# Substitutions in a nanobody designed against an ABM domain-containing protein

Target, an ABM domain-containing protein from Bacteroidota: MSTTAEIICVAAEWRTRPEHVDTICRLMREAATAVRAHEPGNLLYVAHQDPKDPAHFLFYEQYANQAALDAHVASAHYKELVAAQIVPLLTERNVTLYRLLA

Starting nanobody, numbered sequentially along the chain: QVQLVESGGGLVQAGGSLRLSCAASGRIDSYYLLGWFRQAPGKERESVAAIAADGTVTHYADSVKGRFTISRDNSKNTVYLQMNSLKPEDTAVYYCAALNLLRSSSPGVYNYWGQGTQVTVSS

The two are predicted to dock like this:
């Protein structure tokens, strides 16, 4: 059982070019499926698209502890989907870490 | 803080080979994606290849697959780009770049950039 003091929250905000929007949507859905299937330490992994700007996206994520976040970044699916396919299509990338408050 | 210094560029005939090096200083931990980019005159900078800090290759541009190989030397904190079967269209300034997967970049995507090294491929 993870405590709220150990939980790591991640807000990963991405922007892409308009011609890549459909590809990013597909890849984000694939990433969410893979995380849910393969990462027992991930507590939440939710993809969002900005309704006012289709090229603007957010992943909100929660990990049980640092080891769970490390496993996420080291995973084959993260490397194959996010690092290999999403990152090269991005124009902006903002990642912010939080601790769980409530 | 990460500093990146490229070397190994030069003039080579079409069909030839060249090996670029990128010496990294500072903390390069397991969260860093390292990459090579290139920019030809009048064109936008484009991603060429990328490698995770543990040595896993994550990306090759379609235009270089089968010809270029990215690798790293764990003991020297150095990333390489072996370029074989070079074509005139490979002529560009080549940049090494580093991305911390757990940090924001502003502006853009990659956090740190080298100064670039010129590669010129003559026909």
């Amino acid at each position: 059982m993870s405590t709220t003091a150990e939980i790591i929250c991640v807000a990963a905000e991405w922007r892409t070019r308009p011609e890549h929007v459909d590809t990013i949507c597909r890849l984000m859905r694939e990433a969410a499926t893979a995380v849910r299937a393969h990462e027992p330490g991930n507590l939440l992994y939710v993809a969002h698209q900005d309704p006012k700007d289709p090229a603007h996206f957010l992943f909100y994520e929660q990990y049980a502890n640092q080891a769970a976040l490390d496993a996420h970044v080291a995973s084959a699916h993260y490397k194959e989907l996010v690092a290999a396919q999403i990152v090269p299509l991005l124009t902006e990338r903002n990642v912010t870490l939080y601790r769980l408050l409530a | 803080q990460v500093q990146l210094v490229e070397s190994g560029g030069g003039l080579v005939q079409a069909g030839g080979s060249l090996r670029l090096s990128c010496a990294a200083s500072g903390r390069i931990d397991s969260y860093y994606l390292l990459g090579w980019f290139r920019q030809a005159p009048g064109k936008e900078r484009e991603s060429v290849a990328a490698i995770a800090a543990d040595g896993t290759v994550t990306h090759y541009a379609d235009s270089v697959k089968g010809r270029f190989t990215i690798s790293r030397d764990n003991s020297k904190n150095t990333v390489y780009l072996q370029m074989n079967s070079l074509k005139p269209e490979d002529t560009a300034v080549y940049y090494c770049a580093a991305l911390n997967l757990l940090r924001s970049s502003s502006p853009g995507v990659y956090n740190y950039w080298g100064q670039g090294t010129q590669v010129t491929v003559s026909s």

All structures and changes in binding described here were computed, not measured.

## N100S and S104E

Combining N100S and S104E in CDR3 weakened predicted binding relative to the starting design, which remained the running best. Position 100 lost its backbone hydrogen bond to target R93. S104 had touched target N94 and hydrogen-bonded to the V95 backbone, whereas glutamate reached further along that strand to T96 and L97. Binder Y31 also lost its hydrogen bonds to target Q66 and D70.

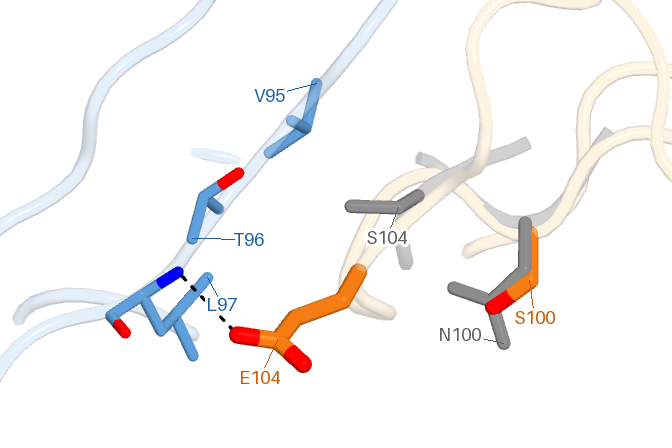
S104E and N100S near target V95, T96 and L97, with the old binder laid onto the new pose, old side chains gray, new ones orange and target residues blue. In every panel, a dashed line is a polar contact in that particular model; the text counts only contacts that most of the models share.

## D54S

D54S in CDR2 ranked far lower and was discarded. Aspartate had formed a salt bridge with target K79, and the serine variant could not be placed reliably on the target. A short, neutral side chain probably could not replace that charge pairing.

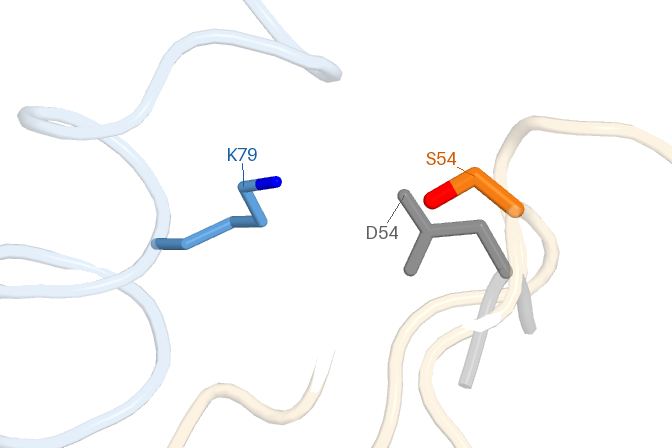
D54S beside target K79.

## N100K

With N100K, the modelled interaction became much weaker, and asparagine was kept. The backbone hydrogen bond to target R93 gave way to marginal contact. Since that bond did not involve the side chain, lysine may have acted by altering the shape of CDR3.

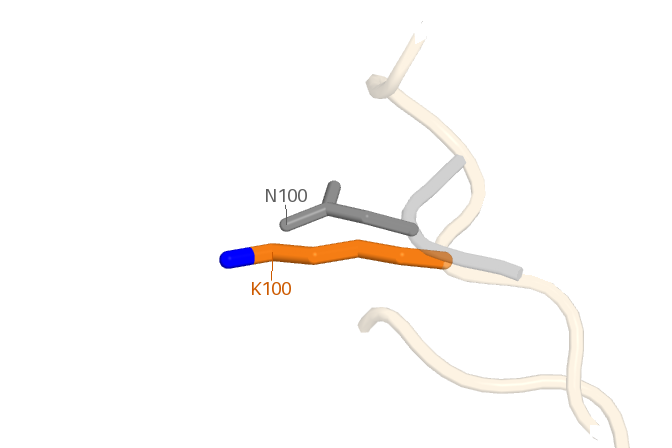
N100K, with no target residue close enough to be drawn.

## V109E

The CDR3 substitution V109E also ranked far lower and was dropped. Valine had rested against target L90, T91, E92 and R93, while glutamate yielded no dependable pose. A negative charge was plausibly ill suited to a site beside a leucine and another glutamate.

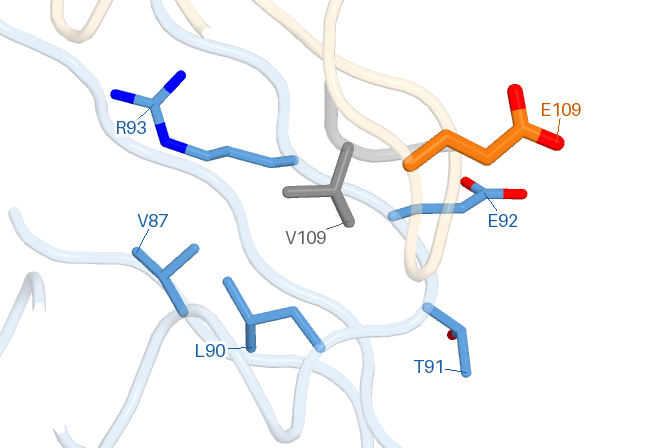
V109E laid onto the earlier design's pose, near target V87 and L90 through R93.

## L33F

L33F in CDR1 strengthened predicted binding and became the running best. Leucine had only grazed target A83, but phenylalanine lay against K79, A83 and A84, suggesting that the larger ring filled space over this helix. CDR2 contacts shifted as well: binder V57 gained target K79 and E80, and binder H59 gained A84, while binder T56 and T58 lost packing.

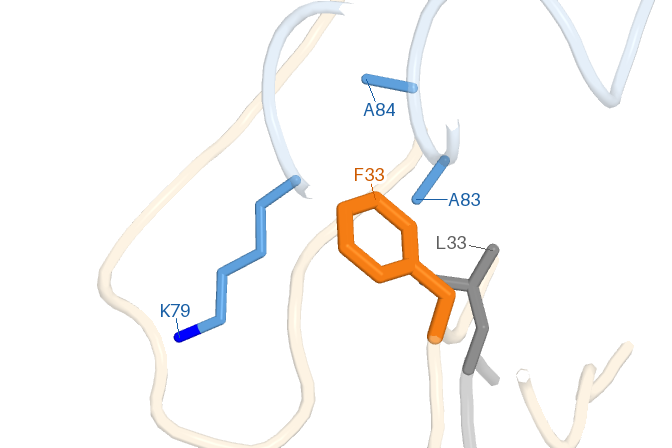
L33F beside target K79, A83 and A84.

## N100W

Predicted binding was weaker with N100W, which was not retained. In this background, both asparagine and tryptophan made only marginal contact with target R93. The large ring thus added no contact of its own, and neighbouring binder L101 lost its packing against target A83.

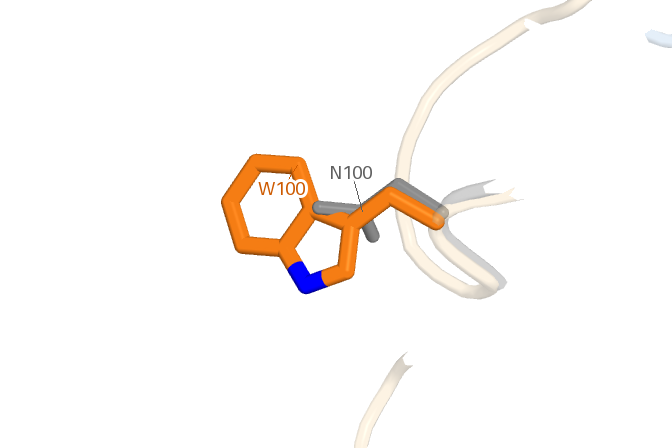
N100W, with no target residue near enough to be shown.

## V109A

V109A ranked higher and was carried forward. Valine had by then packed only against target L90, whereas alanine met V87 and P88. Binder N100 regained its backbone hydrogen bond to target R93, and binder Y31 and F37 picked up V73 and P88, respectively. The smaller side chain may have let the loop settle differently.

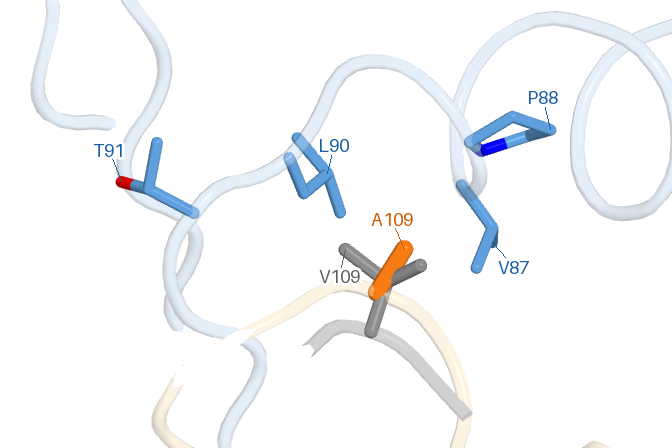
V109A near target V87, P88, L90 and T91.

## F33P

The modelled interaction weakened sharply with F33P, so phenylalanine stayed. No credible pose was obtained. Proline removed the aromatic ring that had covered target K79, A83 and A84, and may also have distorted the binder's backbone.

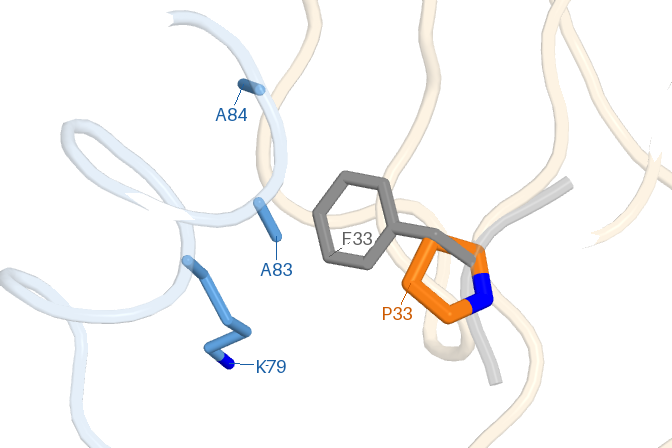
F33P beside target K79, A83 and A84.

## A109G and Y110E

Together, A109G and Y110E ranked far below the running best and were rejected. Both original CDR3 residues had touched target V87, with alanine also reaching P88, and the variant had no reliable placement. Loss of nonpolar cover over this patch was a likely cause, although the two effects could not be separated.

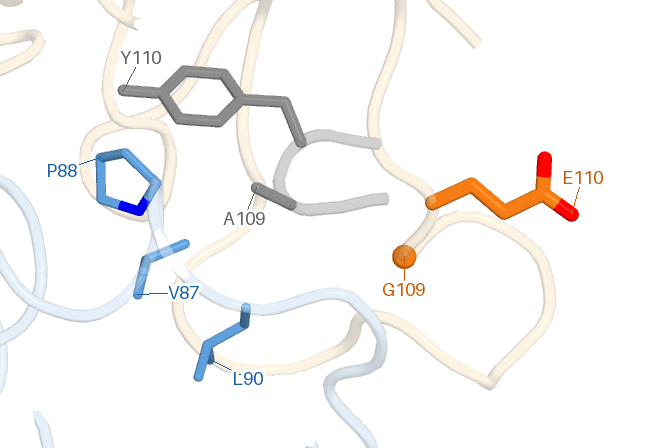
A109G and Y110E laid onto the earlier design's pose, near target V87, P88 and L90.

## L102G and S105Y

Pairing L102G with S105Y in CDR3 made predicted binding much weaker, and neither was kept. Leucine had packed against target V73, and serine had made a backbone-to-backbone hydrogen bond with target R93. The variant's pose was uncertain, leaving it unclear whether the missing leucine, the bulky tyrosine or both were responsible.

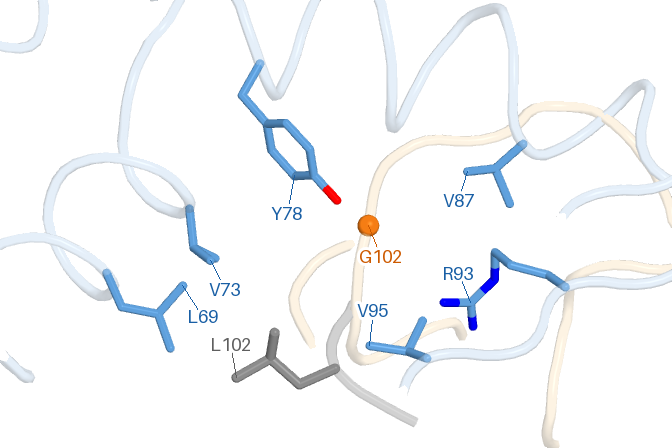
L102G laid onto the earlier design's pose, with target L69, V73, Y78, V87, R93 and V95.

## Y31P and S105N

The variant carrying Y31P and S105N ranked lower and was set aside. In CDR1, tyrosine had hydrogen-bonded to target Q66 and D70 and packed against V73, which proline only brushed. N105 preserved the backbone bond to target R93, while binder A109 lost V87. The contacts pointed toward the missing tyrosine, though neither substitution was tested alone.

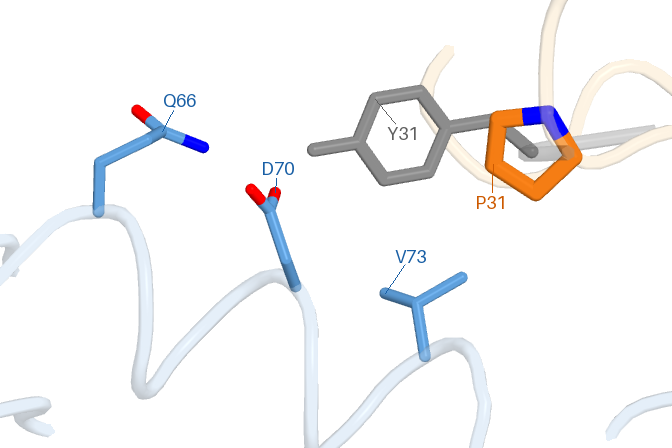
Y31P near target Q66, D70 and V73.

## L101F and S105H

L101F with S105H weakened the modelled interaction, leaving the running best unchanged. F101 retained leucine's contacts with target V73, Y78 and R93 but not A83. H105 lost serine's backbone bond to R93 and merely skimmed the target strand, and binder A109 again lost V87. Either substitution could have contributed.

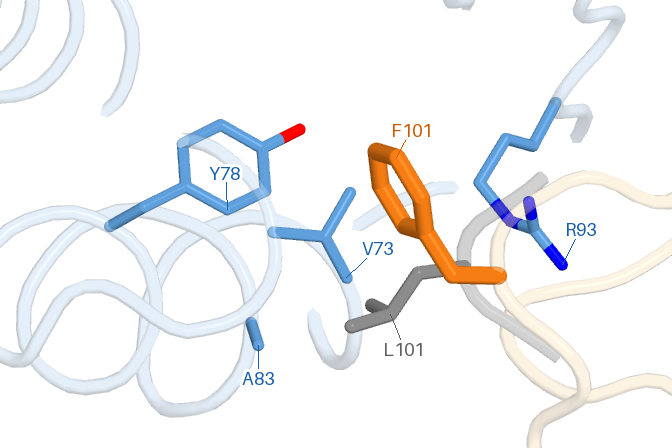
L101F among target V73, Y78, A83 and R93.

## R103A

R103A in CDR3 left predicted binding essentially unchanged and was not adopted. Alanine made the same backbone hydrogen bond to target R93 as arginine, suggesting that the long, charged side chain contributed little.

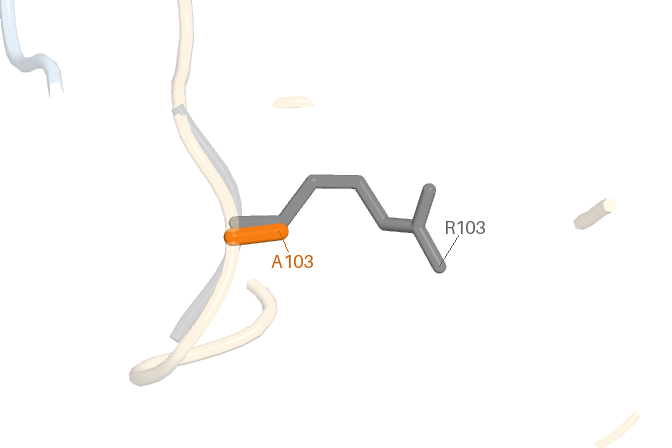
R103A, with no target residue within drawing distance.

## S105P and P107R

Predicted binding grew stronger with S105P and P107R, and both entered the running best. P105 packed against target R93 in place of serine's backbone bond. P107 had grazed target T91, and arginine found no consistent partner.

Nearby, binder G108 moved its backbone bond from target T91 to R93. Binder A109 gained a backbone bond to R93 and exchanged P88 for L90, while binder L101 lost its bond to R93. Relocating the proline may have reshaped CDR3 along the strand, but neither substitution could be credited alone.

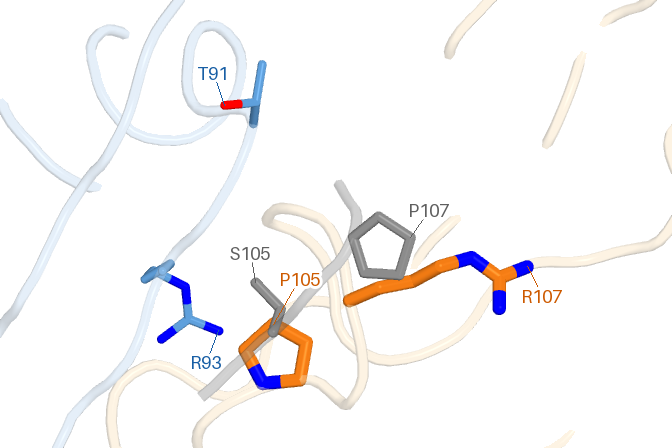
S105P and P107R near target T91 and R93.

## L101Y and A109V

L101Y combined with A109V ranked higher and became the running best. Y101 kept leucine's contacts with target V73 and Y78 but gave up A83. V109 retained alanine's contacts with target V87, L90 and R93 and added T91 and E92. Binder L99 gained target A83 and R93, while binder F33 lost K79. Valine may have fitted the rearranged loop better than the earlier one, although its effect was not isolated.

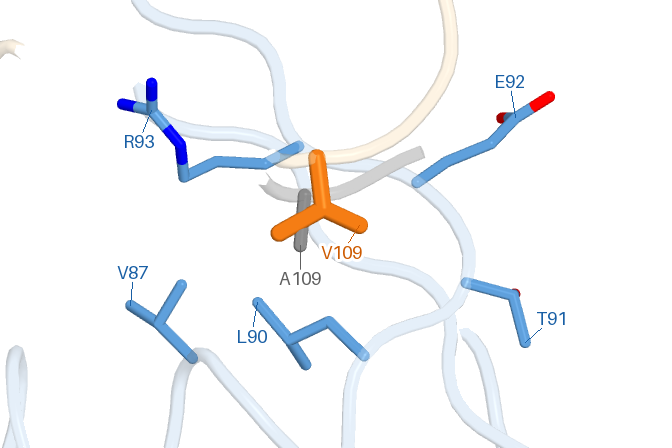
A109V beside target V87 and L90 through R93.

## N100I

N100I greatly weakened the modelled interaction and was discarded. Asparagine had made a backbone hydrogen bond to target R93, and isoleucine gave no trustworthy pose. The contacts did not explain why every replacement here ranked lower, but asparagine may have supported the conformation of CDR3.

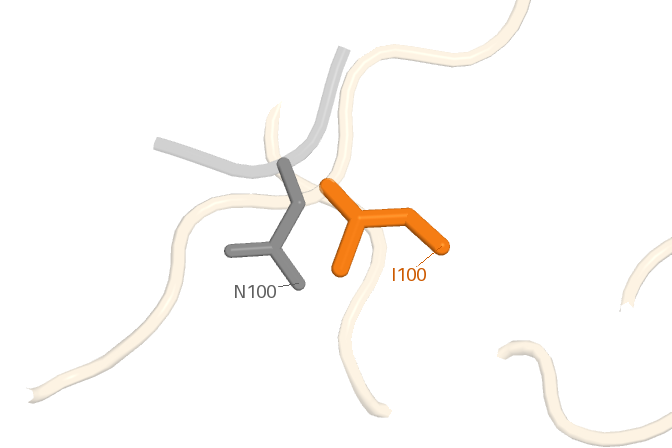
N100I laid onto the earlier design's pose, with no target residue close enough to be drawn.

## Y101F

Y101F ranked about level with the running best, so tyrosine was retained. Both rings packed against target V73 and Y78, and phenylalanine also reached A83. The hydroxyl therefore appeared dispensable.

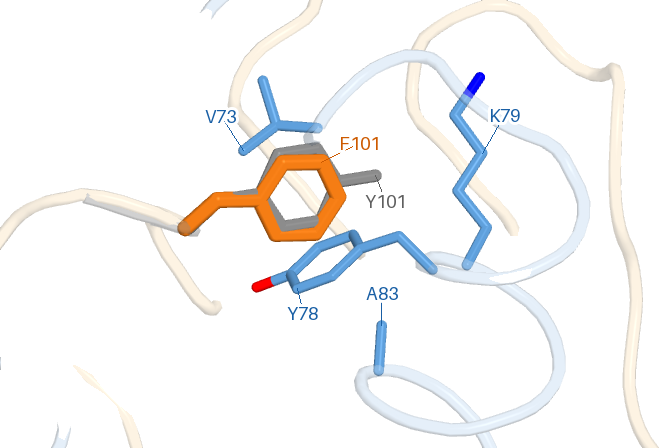
Y101F near target V73, Y78, K79 and A83.

## Final design and target preferences

The best design overall came from the L101Y and A109V variant. It differed from the start by L33F, L101Y, S105P and P107R, with position 109 restored to valine. It ranked far higher than the starting design, and its interface was predicted with confidence.

Final nanobody: QVQLVESGGGLVQAGGSLRLSCAASGRIDSYYFLGWFRQAPGKERESVAAIAADGTVTHYADSVKGRFTISRDNSKNTVYLQMNSLKPEDTAVYYCAALNYLRSPSRGVYNYWGQGTQVTVSS

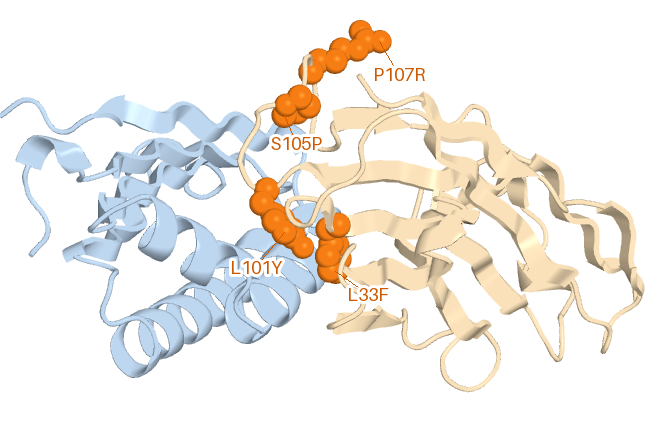
The final complex, with the target pale blue, the binder pale orange and side chains that differ from the start shown as orange spheres.

The predictions favored nonpolar cover over the target's helices. At binder position 33, phenylalanine suited target A83 and A84 better than leucine or proline. Either tyrosine or phenylalanine at binder position 101 served against target V73 and Y78, with binder L102 covering L69 and V73. Around target V87 and L90, the preference was for alanine or valine at binder position 109, apparently depending on the surrounding loop, alongside binder Y110.

Among polar contacts, the predictions favored aspartate at binder position 54 opposite target K79. The final model also retained a hydrogen bond from binder Y31 to target D70 and a salt bridge from framework E44 to target R17. Target R93 anchored CDR3 through backbone hydrogen bonds from binder N100, R103, G108 and V109. Asparagine was preferred at position 100, whereas 103 tolerated alanine, and proline at 105 was favored together with arginine at 107.

The substitutions most clearly disfavored by the predictions were proline at binder position 33, serine at 54, glutamate at 109, and lysine, tryptophan or isoleucine at 100. Removing binder Y31, L102 or Y110 also accompanied weaker predicted binding, though each was tested only alongside another substitution.